# Tuning a minibinder against an ABM domain protein

The target was an ABM domain-containing protein from Erythrobacteraceae.

Target sequence: MAIRVVYDMIAQDGQGQAFAAALADLASTIRALPGSDGVDILRKQDNADQFLFIENWPSDQAYADASQLVPKTAFAPLKPLLGGPPARSVYETL

Starting binder sequence: MVDEKEVKKAAEEVFELLKELVKAIKKDDEKKEEEILDKIEEIFKKLKSDTAAAVRREVERKLAQNPEIFYALFPPVPKLAAIMYKNYHNQ

Here is the predicted structure of the unmutated complex.
Amino acid sequence: MAIRVVYDMIAQDGQGQAFAAALADLASTIRALPGSDGVDILRKQDNADQFLFIENWPSDQAYADASQLVPKTAFAPLKPLLGGPPARSVYETL
Amino acid sequence: MVDEKEVKKAAEEVFELLKELVKAIKKDDEKKEEEILDKIEEIFKKLKSDTAAAVRREVERKLAQNPEIFYALFPPVPKLAAIMYKNYHNQ
């Protein structure tokens, strides 16, 4: 069952451009992992600081295997730019 | 068949260990982090695959209800996702 790992994130007020650049760098790292089906980055049309970061995986197991290969520092640049806790949800594709 | 009481009990145990993991991360205690991750993995290994998936979903629900705990576990802990999303043996 293909899945989508969805992060709903908000940047600190006015940090949307810096956050988008950091997300693009992270997306390059995730797209390069074995088994990745890609990454989508969405910015909310009515809030330049609000984003969805969507990792595409062909299965739970592919996500599990790839997670062990993510550098510990891959997501680290996001933390100082966050305006609050991110939310993560995992969806199945139909 | 998935036993809802078993799911809730295991999810509670995992979530308590996640709170301990937060404490270990804050202290930068890598040995303790690994010990806690091993305990979480042992809980999942004992479960049939459909029960493990249900426990994972309940833990994710608990994290969604406790954003401060989830945020303390961000950036993601690589081994945690591997443990929780792995297909477990269902013999």
């Amino acid at each position: 069952m293909a899945i989508r790992v969805v992060y709903d994130m908000i940047a600190q007020d006015g940090q949307g451009q810096a956050f988008a650049a950091a997300l693009a760098d992270l997306a390059s790292t995730i797209r390069a992992l074995p088994g990745s089906d890609g990454v989508d980055i969405l910015r909310k049309q009515d809030n330049a600081d609000q984003f969805l970061f969507i990792e595409n995986w062909p299965s739970d197991q592919a996500y599990a295997d790839a997670s062990q290969l993510v550098p510990k520092t891959a997501f680290a640049p996001l933390k100082p730019l966050l305006g609050g806790p991110p939310a993560r949800s995992v969806y199945e594709t139909l | 068949m998935v036993d809802e009481k078993e799911v809730k009990k295991a999810a509670e145990e995992v979530f308590e260990l996640l709170k301990e993991l937060v404490k270990a991360i804050k202290k930068d205690d890598e040995k303790k982090e690994e010990e806690i991750l091993d305990k979480i993995e042992e809980i999942f290994k004992k479960l049939k695959s459909d029960t493990a998936a249900a426990v994972r979903r309940e833990v994710e629900r608990k994290l969604a209800q406790n954003p401060e705990i989830f945020y303390a576990l961000f950036p993601p802990v690589p081994k945690l996702a591997a443990i929780m999303y792995k297909n477990y043996h269902n013999q």

Every structure and outcome here was computed, so these are plausible predictions that no measurement has checked.

## The aromatic side chains and helix 5

The first trial, F70W, enlarged a phenylalanine on binder helix 4 that rested against the target's P86, A87 and R88. The swap probably left the binder holding on far less tightly than the starting design, which remained the current lead. The tryptophan touched target Y7 and R88 and hydrogen-bonded to the backbone of P86, but it left A87, and the binder's neighbouring Y71 lost target G84. The bigger ring may have disturbed the fit around it.

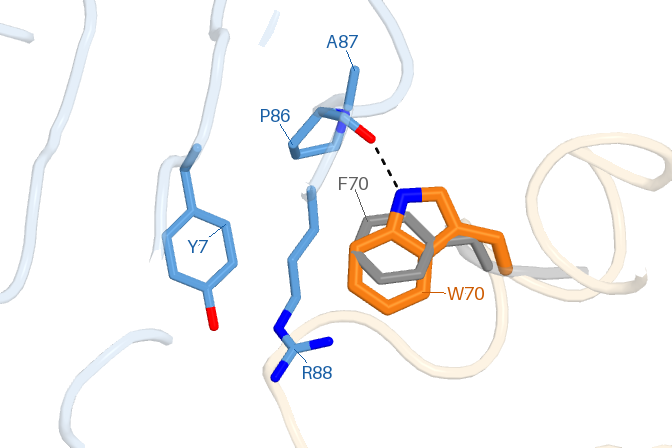
F70W beside target Y7, P86, A87 and R88, with the old side chain in gray, the new one in orange and the target's residues in blue. Each close-up shows one of several predicted models, with close polar atoms joined by dashes; a bond that most other predictions lack is treated as absent in the text.

F74M changed a binder loop residue nestled among the target's Y7, M9, F75, L78, L82 and P86. Predicted affinity fell far below that of the current lead. Methionine kept a backbone hydrogen bond to target K79 but otherwise reached only F75 and P86, and binder Y71 again lost target G84. A slim, flexible chain apparently could not fill this hydrophobic pocket as the ring had.

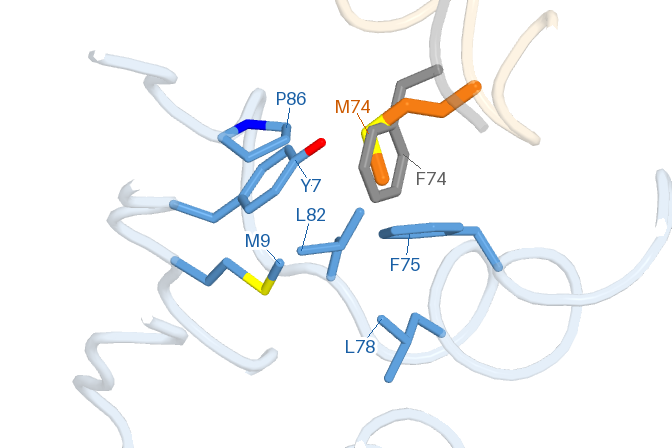
F74M among target Y7, M9, F75, L78, L82 and P86.

On binder helix 5, A82I replaced an alanine that touched target Q68. The swap severely compromised the modelled affinity. The variant had no reliable placement on the target, so its contacts could not be read. Isoleucine branches right next to the backbone, which may have been awkward at this spot in the helix.

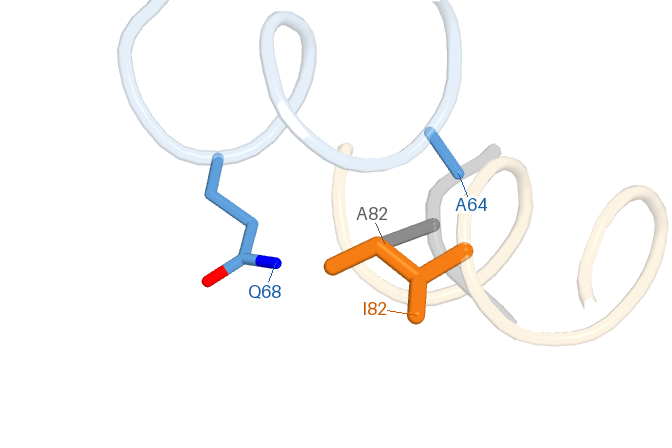
A82I with target A64 and Q68.

Y71L removed a helix 4 tyrosine that lay across the target's K79, L82, G84, P85 and P86 and made a backbone hydrogen bond to K79. With it applied, binding was presumably much reduced. Leucine touched only target P85, and the hydrogen bond was gone. A broad, flat ring seems to suit this proline-rich surface in a way that greasiness alone cannot match.

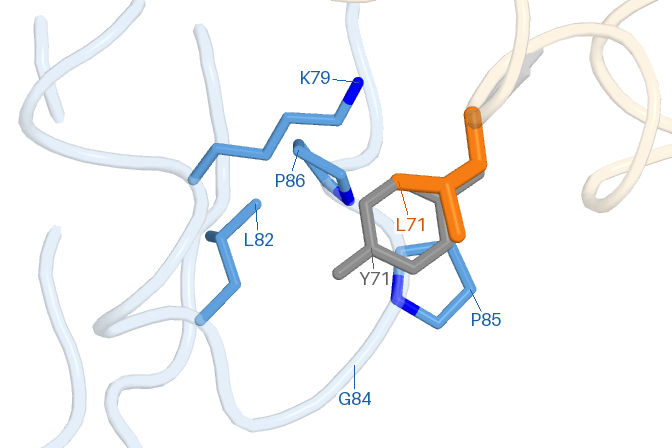
Y71L against target K79, L82, G84, P85 and P86.

## Polar contacts and the target's proline loop

N87P altered a binder loop residue that formed a backbone hydrogen bond to target Q61. This variant was expected to bind far less tightly than the current lead. Proline still leaned on Q61, but without the bond. It has no backbone NH to donate and it restricts a loop's shape, and either could explain the loss.

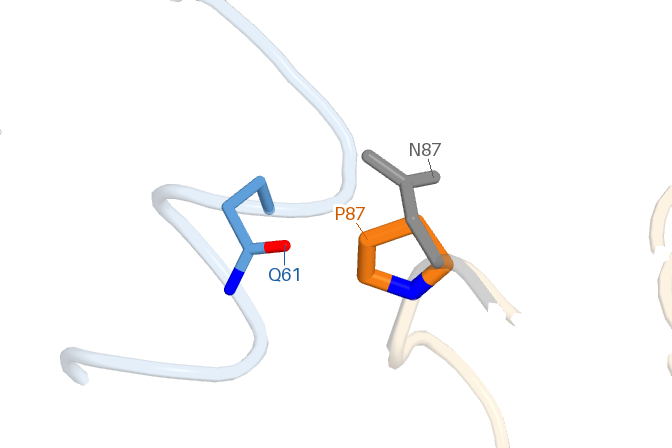
N87P next to target Q61.

Next came R56K, at a helix 3 arginine that formed a salt bridge with target D60. It worsened predicted binding sharply. The variant could not be positioned on the target with any certainty. Since lysine kept the positive charge, arginine's longer reach or its forked, hydrogen-bonding tip may have been what mattered.

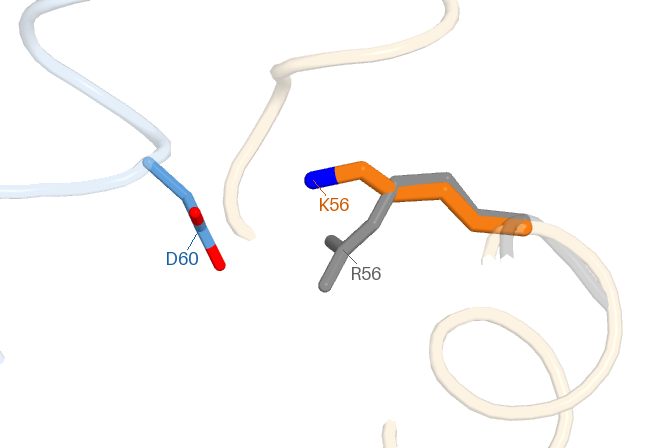
R56K laid onto the earlier design's pose, with target D60.

Y71Q put a polar amide in place of the tyrosine covering target K79, L82 and the loop from G84 to P86. It probably left the binder gripping less tightly. Glutamine retained only target P85, while binder P76 picked up target Y7. Losing the ring was the likely cost, though the contacts did not clearly explain why the drop was milder than with leucine.

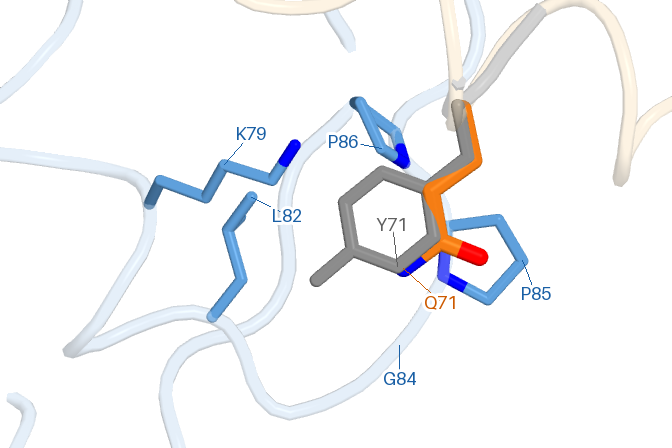
Y71Q with target K79, L82, G84, P85 and P86.

A82M lengthened the binder alanine beside target Q68. Computed affinity stayed about level with the current lead, and the swap was not kept. Methionine touched target A64 as well as Q68. There seemed to be room for a flexible, unbranched chain, which suggests that isoleucine's problem was its shape.

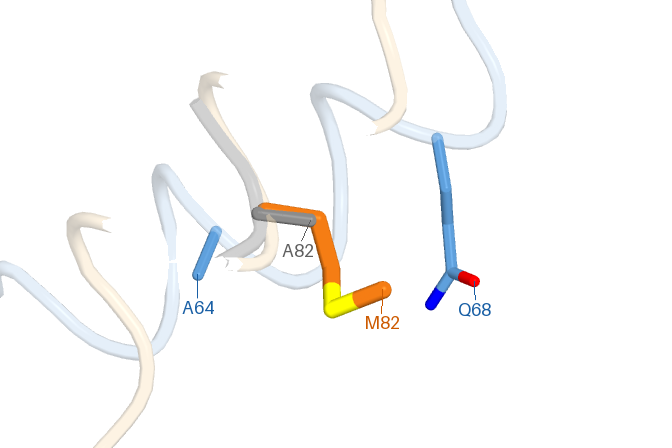
A82M beside target A64 and Q68.

Y71I placed a branched hydrophobic residue where the tyrosine had spanned target K79, L82 and the proline loop. It gave a badly compromised predicted affinity. Isoleucine reached target P85 and P86 but lost K79, L82 and G84. Like leucine, it appeared to be a poor stand-in for an aromatic face.

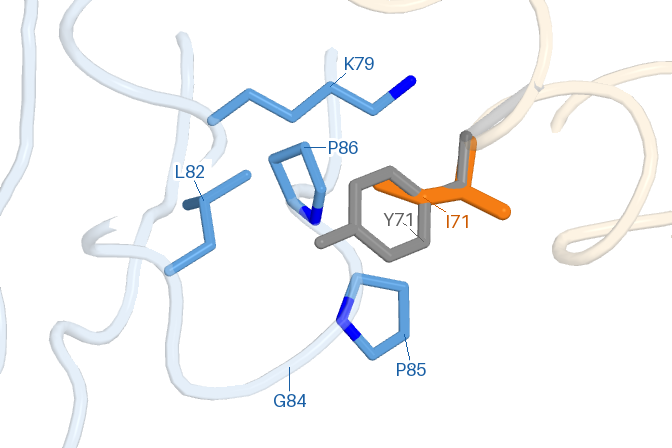
Y71I near target K79, L82, G84, P85 and P86.

E60G stripped the side chain from a helix 3 glutamate that formed a salt bridge with target R88. With glycine there, binding was presumably far weaker. No dependable bound structure emerged. Glycine both removes the charge and tends to loosen helices, and this trial could not separate the two effects.

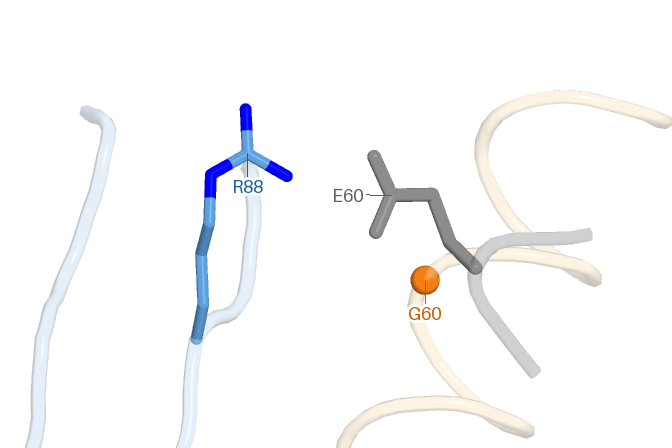
E60G with target R88.

## The pocket, the salt bridges and the binder's surface

F74Y added a hydroxyl to the binder ring seated among target Y7, M9, F75, L78, L82 and P86. The variant was predicted to bind much less tightly than the current lead. Its position on the target was uncertain. Burying a hydroxyl without a good hydrogen-bonding partner is costly, so this result, alongside methionine's, suggested a pocket suited to a plain nonpolar ring.

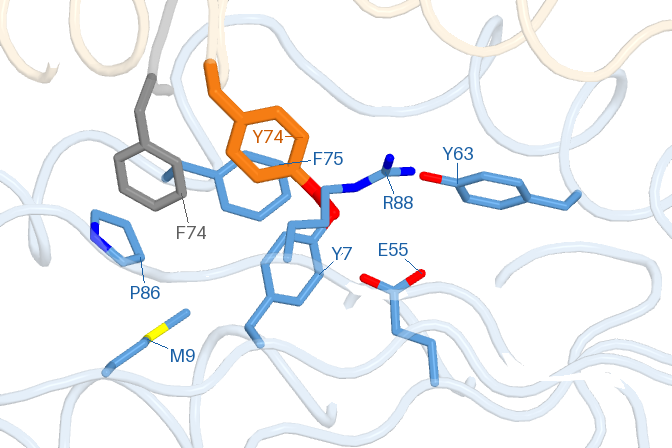
F74Y with target Y7, M9, E55, Y63, F75, P86 and R88.

Then came K79Q, at the binder's own K79, a helix 5 residue with no persistent target contact. It improved predicted binding, and this design became the current lead. Glutamine made no lasting contact either, so the interface offered no direct explanation. Removing a positive charge might have helped the helix or the overall electrostatics.

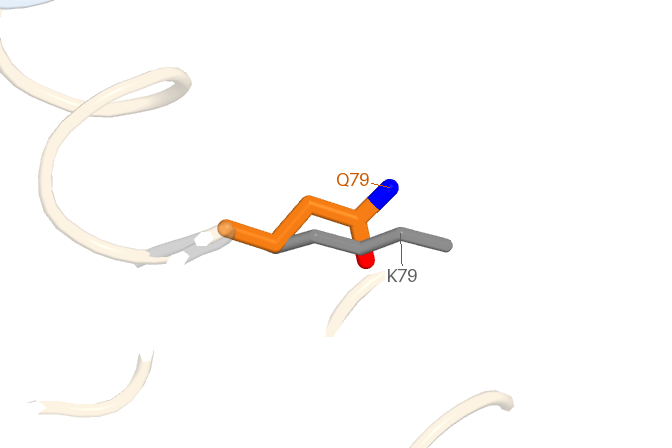
K79Q on the binder, with no target residue close enough to draw.

R56N, made on that new lead, exchanged the arginine paired with target D60 for a short, neutral amide. It probably left binding far weaker. As with lysine, no trustworthy placement on the target was found. Both results fitted the idea that this salt bridge depends on arginine's length and geometry.

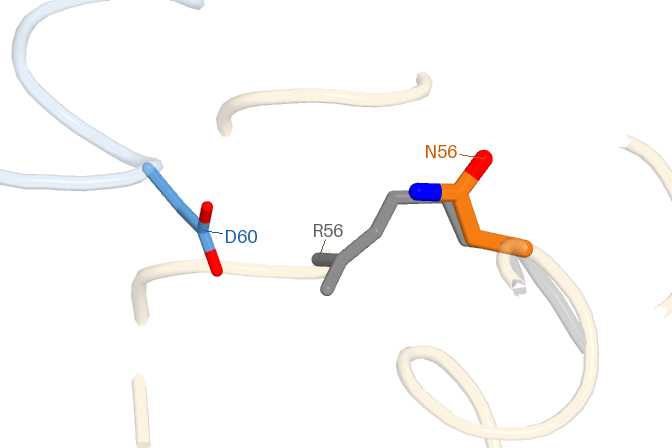
R56N superimposed on the earlier design's pose, with target D60.

E60D shortened the binder glutamate that paired with target R88 by one carbon. Predicted affinity was roughly retained, and the current lead kept its glutamate. The aspartate still formed the salt bridge. Set beside the glycine result, this suggested that having an acidic side chain mattered more than its exact length.

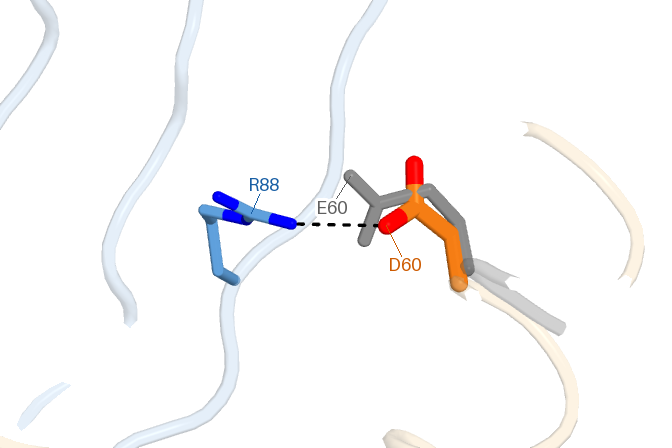
E60D next to target R88.

Y71G removed the whole side chain that lay over target K79, L82 and the proline loop. The modelled affinity was compromised. Glycine only grazed target P85 and lacked the hydrogen bond to K79, so lost coverage was the likely cause. The contacts did not explain why the penalty was smaller than leucine's or isoleucine's had been.

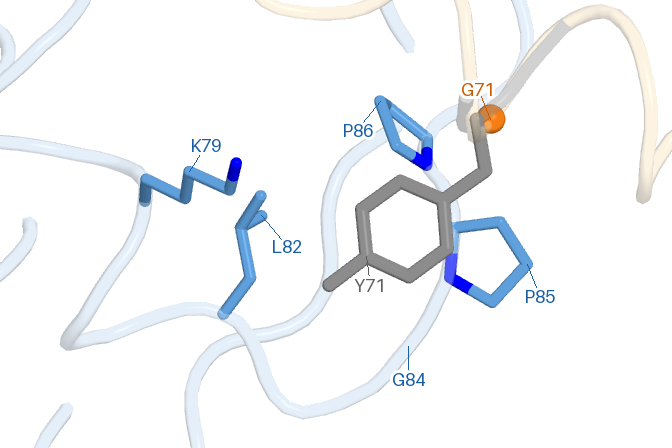
Y71G with target K79, L82, G84, P85 and P86.

H89N changed a loop histidine near the binder's C-terminus that had no regular contact with the target. With it applied, binding was presumably enhanced, and the design carrying both K79Q and H89N became the current lead. Asparagine formed no stable contact either. It is often comfortable in loops and may have helped this one settle, but the contacts could not confirm that.

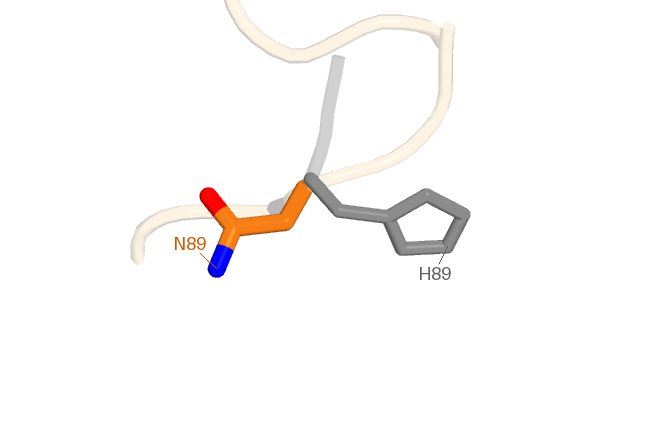
H89N on the binder, with no target residue near enough to show.

## Binder helices 2, 4 and 5

K46N replaced a helix 2 lysine that did not consistently touch the target. The variant was expected to bind less tightly than the current lead. Asparagine did not engage the target either, but elsewhere binder P67 gained target P85 and binder F70 lost target A87. Asparagine is a poorer helix former than lysine, so it may have subtly unsettled the scaffold.

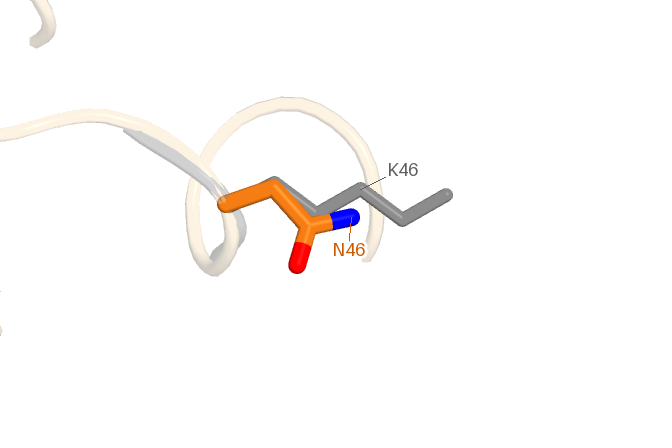
K46N on the binder, with no target residue within drawing range.

Y71G was then tried on the updated lead, again removing the ring that covered target K79, L82 and the proline loop. It worsened predicted binding here too. Glycine merely brushed target P85 and P86, and adding H89N had apparently not made the tyrosine dispensable.

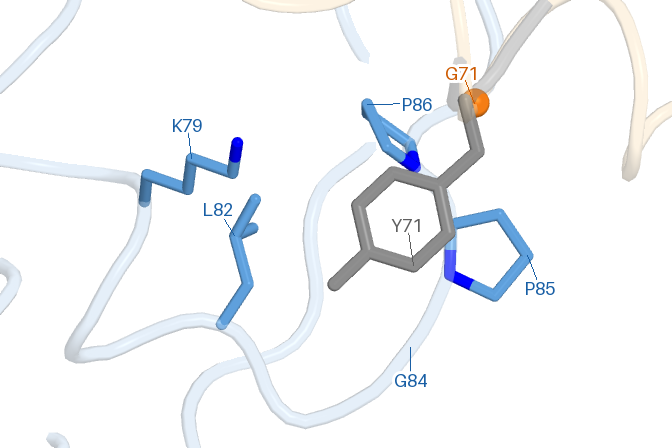
Y71G in the updated lead, with target K79, L82, G84, P85 and P86.

A81V enlarged a helix 5 alanine that sat against target Y63. It probably left the binder holding about as tightly, and the current lead was unchanged. Valine touched target S67 as well as Y63, binder P78 gained a backbone hydrogen bond to S67, and binder P67 met target P85. Meanwhile binder F74 lost target L78 and binder P75 lost target A76, so gains and losses may have cancelled.

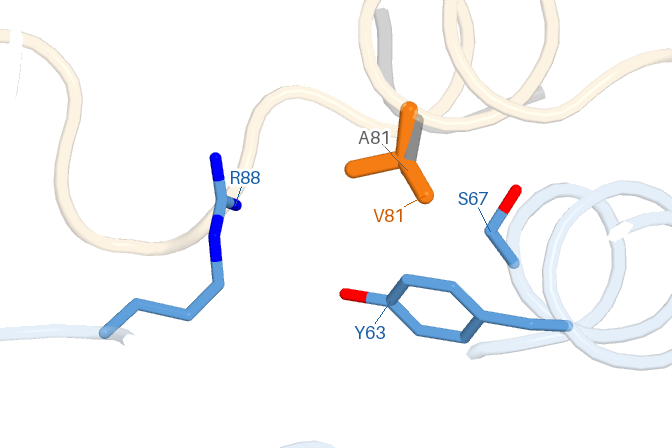
A81V with target Y63, S67 and R88.

## The whole interface

The best design carried just K79Q and H89N and was predicted to bind far better than the start. Its interface was modelled with confidence and showed the same contacts as the starting design, so the gains were presumably indirect.

Final binder sequence: MVDEKEVKKAAEEVFELLKELVKAIKKDDEKKEEEILDKIEEIFKKLKSDTAAAVRREVERKLAQNPEIFYALFPPVPQLAAIMYKNYNNQ

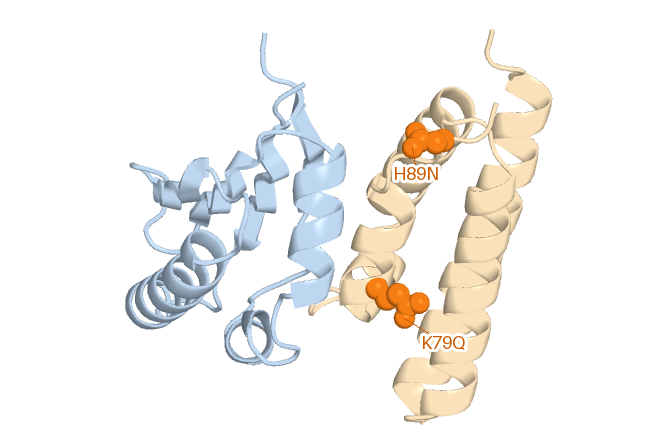
The final complex, with the target in pale blue, the binder in pale orange and the side chains changed by K79Q and H89N as orange spheres.

For this target, the predictions favor a cluster of aromatic binder residues: phenylalanine at 74 in the hydrophobic pocket, tyrosine at 71 across the proline loop, and phenylalanine at 70 against target P86, A87 and R88. They disfavor methionine or an added hydroxyl at 74, losing the ring at 71, and enlarging it to tryptophan at 70.

They also favor keeping the polar anchors. That means arginine at binder position 56 for target D60, where even lysine fell short, and either glutamate or aspartate at binder position 60 for target R88. Binder position 87 is best left able to make its backbone hydrogen bond to target Q61, which argues against proline.

On helix 5, alanine appears sufficient at 81 and 82. Valine at 81 and methionine at 82 added contacts without a predicted gain, and isoleucine at 82 is one to avoid. Binder P75, P76 and Y85 also touched the target but were never varied, so their preferences remain unknown. Outside the contact surface, the predictions favor glutamine at binder position 79, asparagine at 89 and lysine over asparagine at 46, with the aromatic cluster and salt bridges left intact.